The target is a carboxymuconolactone decarboxylase family protein from Bacteroidota.

Target sequence: MNNNSLQTFVDEAPEVQKAYAEFIKSLIADKGLDNKTKQLIYIGMKMIADDERAVKMHVLMAKNTGATRDEVKTTVLLGLSVIGMKAVSKYLPLVLESFDEN

Starting minibinder sequence: NEDEEKEKIKKGFEALKEKVQELQDELIELASEDEENREEYEELWVELFEIVIDIDWALENIDDIDIEKAAIILAALFKDFIETIIKLKKQ

The two are predicted to dock like this:
Amino acid sequence: MNNNSLQTFVDEAPEVQKAYAEFIKSLIADKGLDNKTKQLIYIGMKMIADDERAVKMHVLMAKNTGATRDEVKTTVLLGLSVIGMKAVSKYLPLVLESFDEN
Amino acid sequence: NEDEEKEKIKKGFEALKEKVQELQDELIELASEDEENREEYEELWVELFEIVIDIDWALENIDDIDIEKAAIILAALFKDFIETIIKLKKQ
Repeated sequence: MNNNSLQTFVDEAPEVQKAYAEFIKSLIADKGLDNKTKQLIYIGMKMIADDERAVKMHVLMAKNTGATRDEVKTTVLLGLSVIGMKAVSKYLPLVLESFDEN
Repeated sequence: NEDEEKEKIKKGFEALKEKVQELQDELIELASEDEENREEYEELWVELFEIVIDIDWALENIDDIDIEKAAIILAALFKDFIETIIKLKKQ
């Protein structure tokens, strides 16, 4: 048996792989929240997942959809109640630097 | 004109997405050939999938943001892709 989990996914569930990509697109296109709100929530979720790259990228997208520096800051500060001090020791400087960079 | 510039940026996102997905295909092969580093190749594949998701975010919003902001996002996504390639070459 092949231990490559990615090849196993492609071989055993090709329709699920394709549907997963389309599922993600449908979440992105959902209109239940405006784009700014979706970006701020996504920053929070990716911070919880400890995904620095995604957090930095979505600070840029949040800024480009009209998020203020304070809105991004508050989004990260809410993480104190979820992941504790990592929200401020790691993510607060990371998001403010990303917001302030050009 | 602005429509032509937006179309060029959109094609930039699509071209980057294609390149990211090509590397994902290579990582699947590498994970099959090199058991010692299999988990690392699988982790890089997931990293690249997240970049694809972010490209899809940018493409969905392309009509709602101006060209300059779209170009900044494209450059940042390209940088993320290059950083993943650098991680791969350290293997």

All structures and binding outcomes described here are computed predictions, and none comes from an experiment.

Step 1 applies I28F+D54Y+I73M+L77Y to the starting design, which serves as the first template. Binder I28 lies against target L6 and Q7, and binder D54 forms a salt bridge with target R53 and a hydrogen bond with H58. Binder I73 rests on target M61 and N64, and binder L77 on target M57. The variant is predicted to bind worse and is dropped. Its position on the target is too uncertain for new contacts to be read. Crowding by larger side chains is plausible, but no single substitution can be blamed.

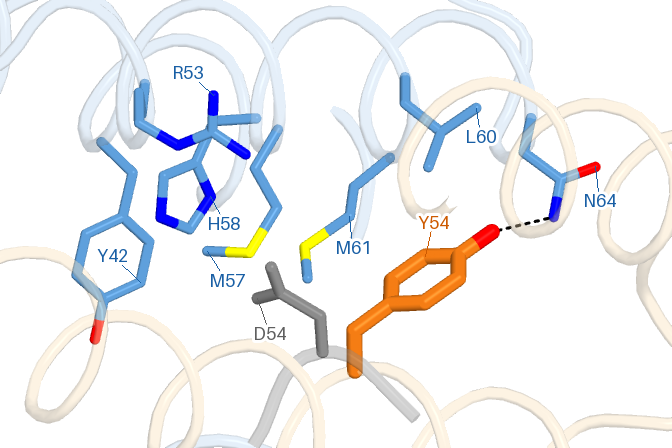
D54Y near target R53, M57 and H58, with the old side chain in gray, the new one in orange and target residues in blue. Here and below, any dashes link polar atoms that lie close in one sampled model; the description keeps to bonds found in a majority of the models.

Step 2 is E35K, at a binder loop residue with no persistent contact with the target. The substitution is predicted to be harmless but brings no gain, so the template stays. The lysine finds no lasting partner either, which probably explains why reversing the charge matters so little.

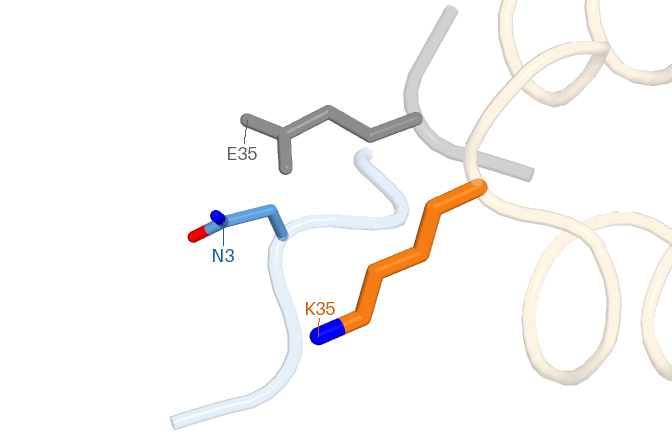
E35K, shown with target N3.

Step 3 makes N61L in the binder's second helix, where the asparagine touches and hydrogen bonds to target N35. The result is a large predicted gain, and the variant becomes the template. Leucine gives up the hydrogen bond but still touches N35, and it also reaches target M61 and T65. Covering the methionine and threonine with a nonpolar side chain is probably worth more than a hydrogen bond that water could equally supply.

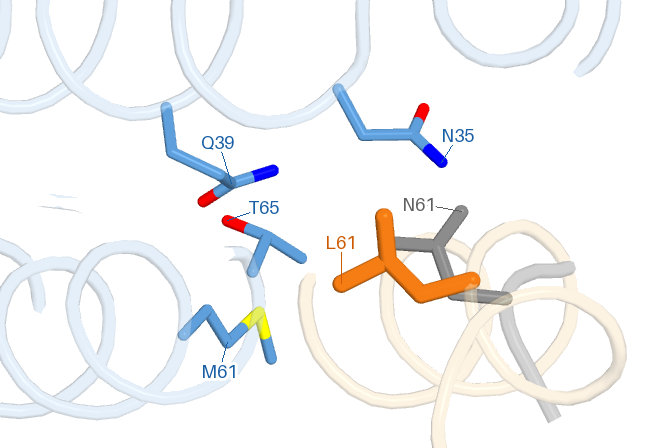
N61L among target N35, Q39, M61 and T65.

Step 4 tries F49L, replacing a binder phenylalanine that sits against target Y20. The variant ranks level with the template and is not kept. Leucine only grazes the tyrosine, suggesting that close aromatic packing here adds little to predicted binding.

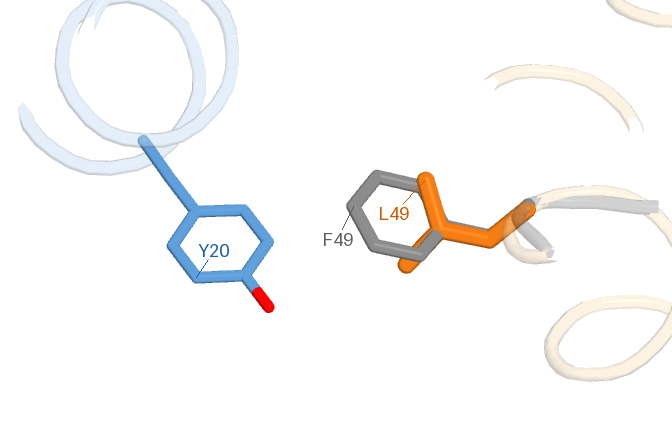
F49L beside target Y20.

Step 5 is I72A in the binder's third helix, where the isoleucine leans on target L60. Predicted binding is essentially unchanged, and the template stands. Alanine hardly reaches L60, so this hydrophobic contact appears dispensable.

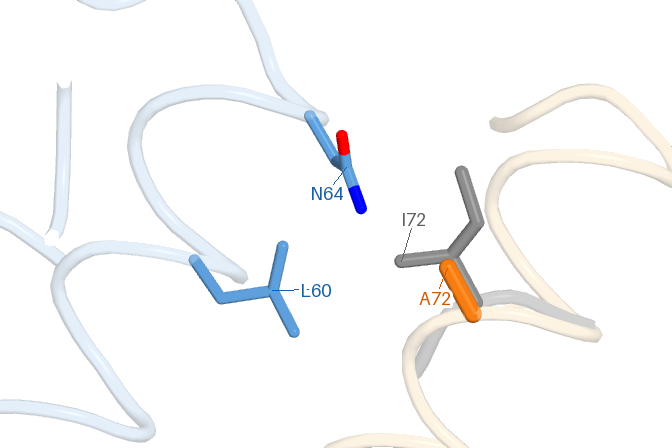
I72A with target L60 and N64.

Step 6 combines I28T+K69R+L77I+D80G. Binder I28 contacts target L6 and Q7 and makes a backbone hydrogen bond to N4. Binder K69 touches target N64, binder L77 touches target M57, and binder D80 pairs with target R53. The set is predicted to diminish binding and is discarded. R69 and I77 keep the old partners, but T28 retains only Q7, and G80 loses the salt bridge. Binder A76 also comes away from target M57. Lost packing, lost charge pairing and a helix-weakening glycine could each contribute.

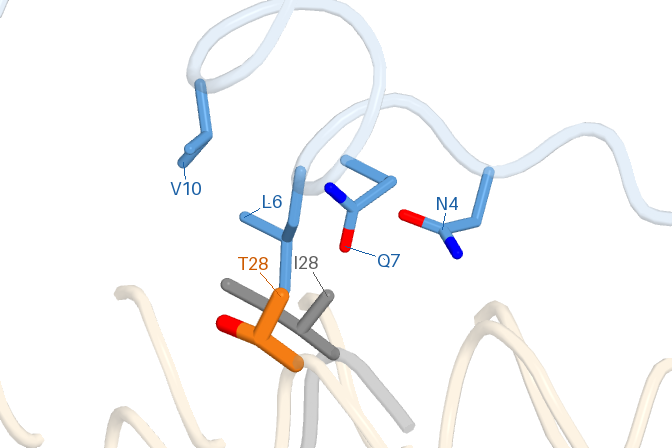
I28T near target N4, L6, Q7 and V10.

Step 7 introduces A31E in the binder's first helix, where the alanine touches target N4. The substitution is predicted to be neutral and is not carried forward. Glutamate extends to target L6 and hydrogen bonds to its backbone, while binder S32 loses its hydrogen bond to target N4. The new bond and the lost one may simply cancel.

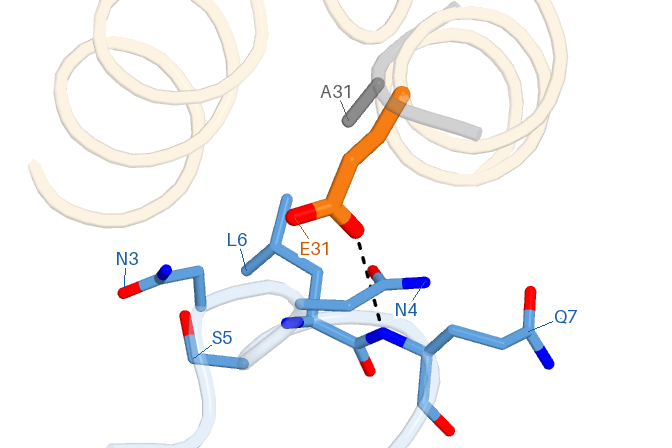
A31E alongside target N4, S5 and L6.

Step 8 takes K69R on its own, at the binder lysine that rests on target N64. The variant ranks neither higher nor lower, leaving the template in place. Arginine keeps both the positive charge and the contact with N64. This suggests that the predicted loss in step 6 comes from the other substitutions or from their combination.

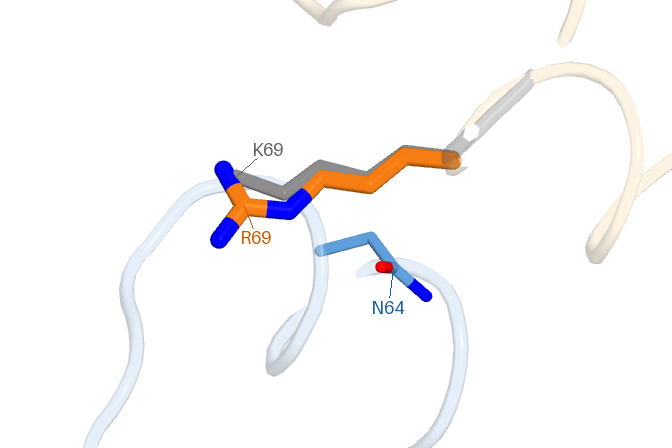
K69R next to target N64.

Step 9 is D56W, at an aspartate in the binder's second helix that touches target K25. The variant is predicted to bind better and becomes the template. Tryptophan spreads across target A21, I24, K25 and I28, and binder F49 now reaches target I24 as well. This face of the target helix is largely nonpolar, including the hydrocarbon stem of the lysine, so a broad ring probably suits it better than a short acid. Binder K17 is also no longer close to target K25, which may ease a repulsion.

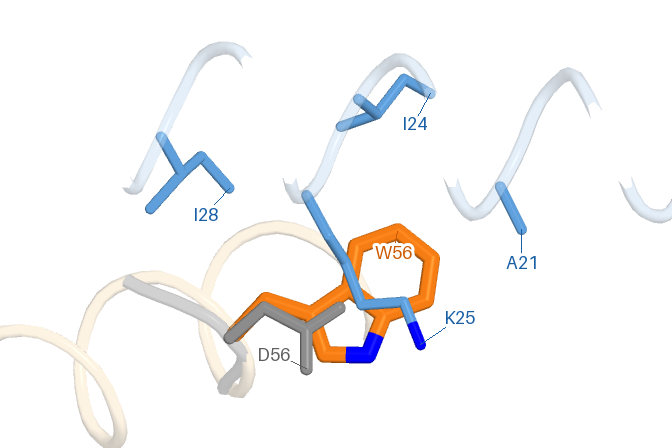
D56W against target A21, I24, K25 and I28.

Step 10 makes E50K. The binder glutamate forms a salt bridge with target K46 but also sits near the like charge of target D51. There is no clear predicted gain or loss, and E50 stays. Lysine pairs with D51 in place of K46. With both charges on the target nearby, either sign on the binder finds a partner, and the trade seems to be even.

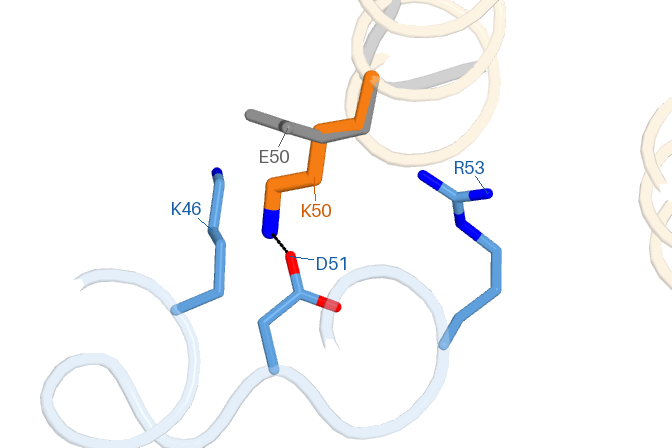
E50K with target K46, D51 and R53.

Step 11 brings together A58G+I72S+I82T+L88V. Binder A58 is only in faint contact with target M61, binder I72 lies on target L60, and binder I82 and L88 have no stable contact with the target. The combination is predicted to boost binding, and all four substitutions enter the template. S72 hydrogen bonds to target N64, and binder K69 gains a backbone hydrogen bond to the same residue. G58 still just brushes target M61, while T82 and V88 remain out of contact. The polar bonds around N64 are a plausible explanation, but the serine is never tested alone and cannot be given the credit.

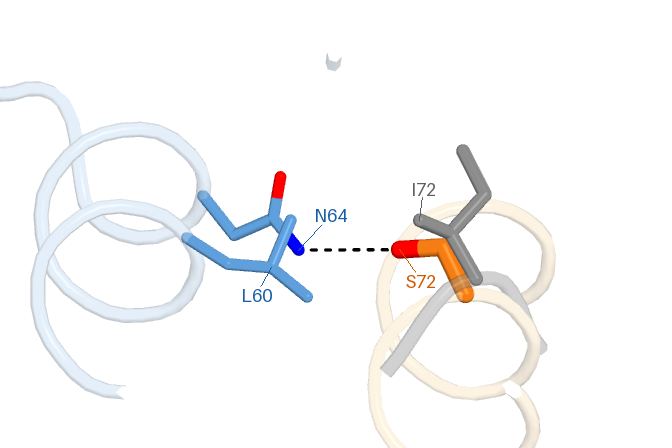
I72S beside target L60 and N64.

Step 12 tests A31M, where the binder alanine now only skims target N4. Predicted binding holds steady, so the alanine remains. Methionine lies against both N4 and L6 of the target. As with glutamate in step 7, a longer side chain adds contact without a predicted benefit, perhaps because this spot near the target's N-terminus is fairly exposed.

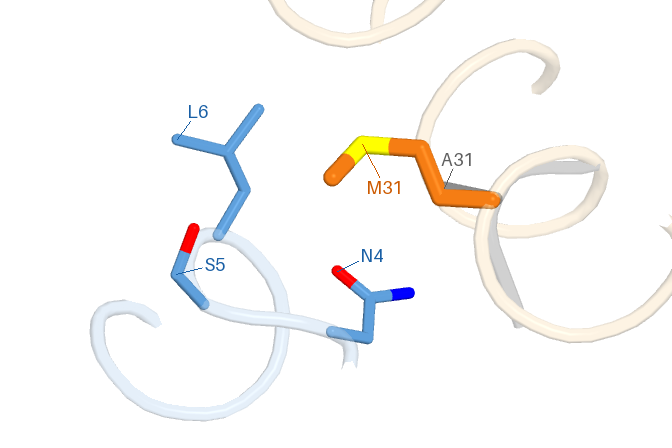
A31M near target N4, S5 and L6.

Step 13 is E60H. The binder glutamate rests on target I28 and A29 and forms a salt bridge with target K31. The variant ranks about the same as the template and is set aside. Histidine stays on target I28 and hydrogen bonds to its backbone and to target N35. These bonds appear to make up for the lost salt bridge and A29 contact.

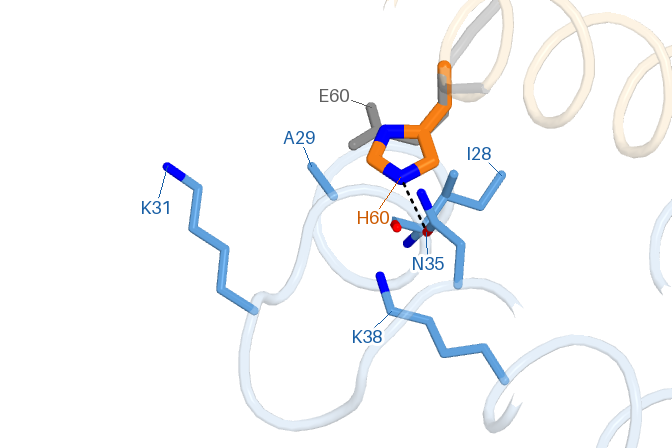
E60H among target I28, A29, K31 and N35.

Step 14 applies A31L+I51L+S72L+D80P. Binder A31 lightly touches target N4, and binder S72 hydrogen bonds to target N64. Binder I51 and D80 both contact target R53, the aspartate through a salt bridge. The outcome is a large predicted loss, and the template is retained. L31 reaches target N4 and L6, but L51 scarcely meets R53, L72 loses the hydrogen bond, and P80 has no lasting contact. Proline lacks the backbone NH that a helix needs, so it may distort the third helix as well as remove the salt bridge. It is a likely suspect, though this step does not isolate it.

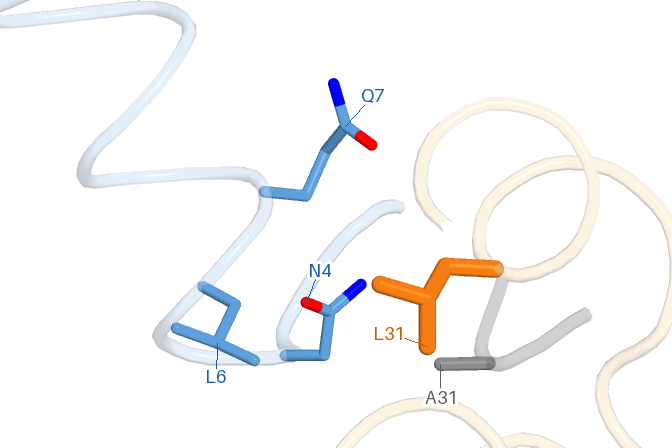
A31L with target N4, L6 and Q7.

Step 15 tries S32N, at a binder serine that hydrogen bonds to target N4. The substitution is predicted to be harmless, with no advantage, and is not adopted. Asparagine keeps that bond and adds one to target Q7. Hydrogen bonds at an exposed edge compete with water, which may be why the addition makes no clear difference.

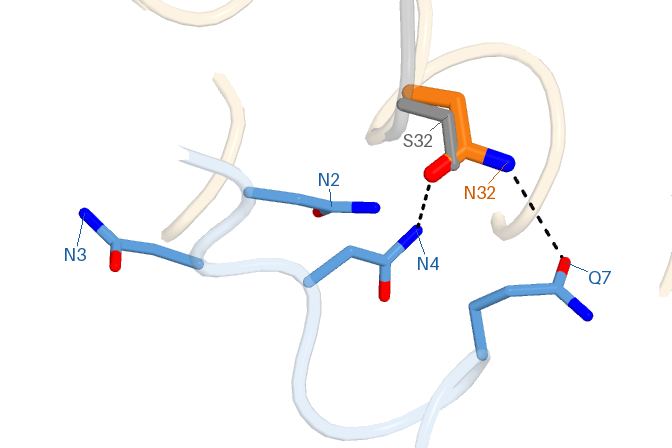
S32N near target N3, N4 and Q7.

Step 16 combines E50N+D54L+E60L+L77Y. The binder's E50, D54 and E60 form salt bridges with target K46, R53 and K31, respectively. Binder D54 also hydrogen bonds to target H58, and binder L77 touches target M57. The variant is predicted to bind far worse and is dropped. N50 is barely in reach of target D51, L54 lies on target R53, A54, M57 and H58, L60 stays on target I28 and A29, and Y77 stays on target M57. Much of the packing survives, but the original salt bridges are gone, as are the binder's hydrogen bonds to target H58 and N64. Since positions 50 and 60 each tolerate losing their original pairing in earlier steps, D54L is a reasonable suspect, although the bulkier Y77 or the combined changes could also be responsible.

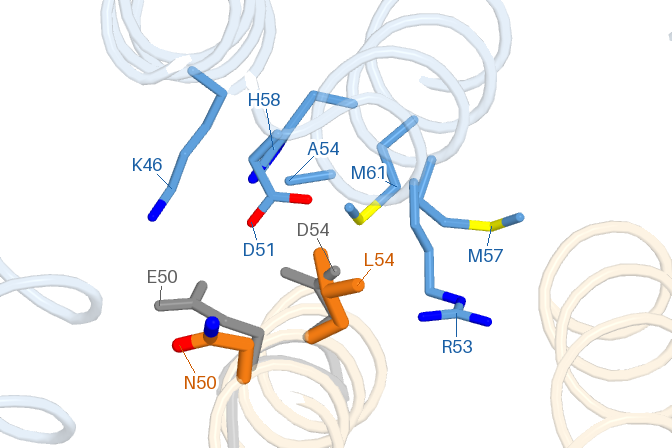
D54L and E50N with target K46, D51, R53, M57 and H58.

Step 17 makes D54E, at the binder aspartate that pairs with target R53, lies against M57 and H58, and hydrogen bonds to H58. The substitution is predicted to be harmful, so D54 stays. Glutamate preserves the salt bridge and the M57 contact but loses H58 altogether. Charge alone is apparently not enough: the shorter aspartate seems to hold its carboxylate where it can serve both the arginine and the histidine.

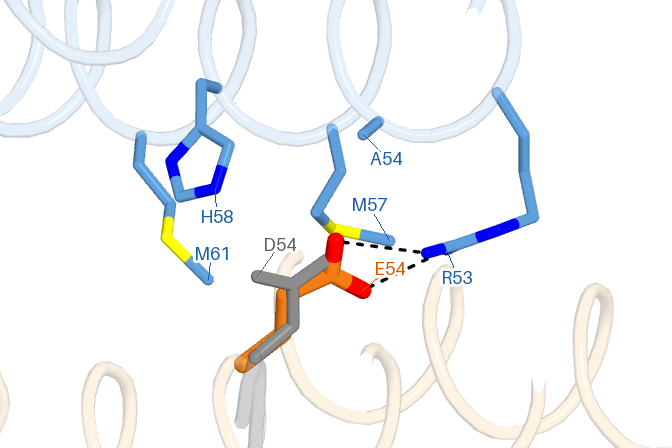
D54E near target R53, M57 and H58.

Step 18 is W57Y, at a binder tryptophan nestled among target I28, K38, Y42, H58 and M61. The variant ranks lower, and the tryptophan is kept. Tyrosine holds most of these contacts but no longer reaches K38. Binder L61 also loses touch with target N35, and binder S72 loses its hydrogen bond to target N64. The smaller ring probably fills the pocket less well and lets neighboring contacts loosen.

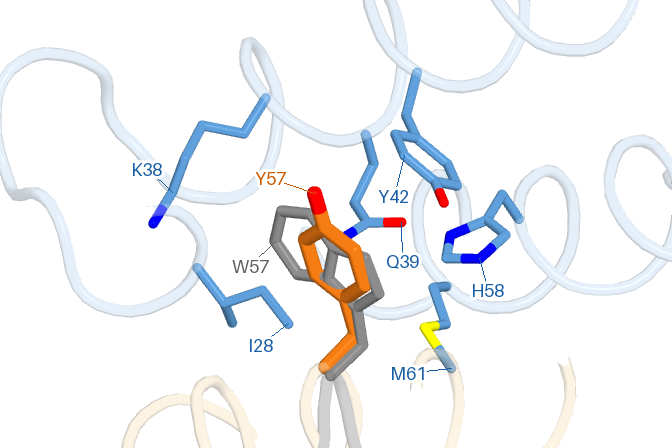
W57Y among target I28, K38, Y42, H58 and M61.

The best design overall is the template from step 11, carrying D56W+A58G+N61L+I72S+I82T+L88V. It is predicted to bind far better than the starting design, and its interface is modelled with confidence.

Final sequence: NEDEEKEKIKKGFEALKEKVQELQDELIELASEDEENREEYEELWVELFEIVIDIWWGLELIDDIDIEKAASILAALFKDFTETIIKVKKQ

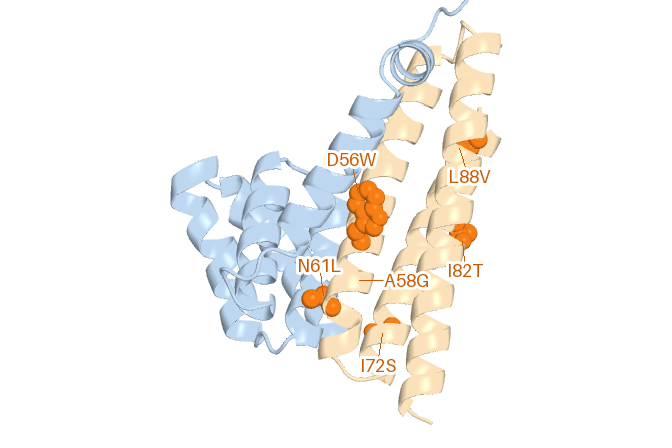
The whole final complex, with the target in pale blue, the binder in pale orange and side chains that differ from the start as orange spheres.

The predictions favor a binder whose second helix carries large nonpolar side chains beside a precisely placed acid. They favor leucine at binder position 61 to cover target M61 and T65, and tryptophan at 56 to lie along target A21, I24 and K25. At 57, tryptophan is preferred to tyrosine in the pocket lined by target I28, K38, Y42, H58 and M61. At 54, aspartate is preferred to glutamate, engaging both R53 and H58 of the target.

The support is weaker for positions changed only in groups, but the predictions favor keeping binder I28 on target L6 and Q7, binder L77 on target M57, and binder D80 paired with target R53. A serine at 72 that bonds to target N64 belongs to the favored set, although isoleucine and alanine there rank alike. Binder positions 31, 32, 35, 49, 50, 60 and 69 accept the single substitutions tried with no clear predicted effect. The changes to avoid, going by the predictions, are lengthening D54 and shrinking W57 and, less certainly, putting glycine or proline at 80, stripping several salt bridges together, or enlarging several interface side chains at once.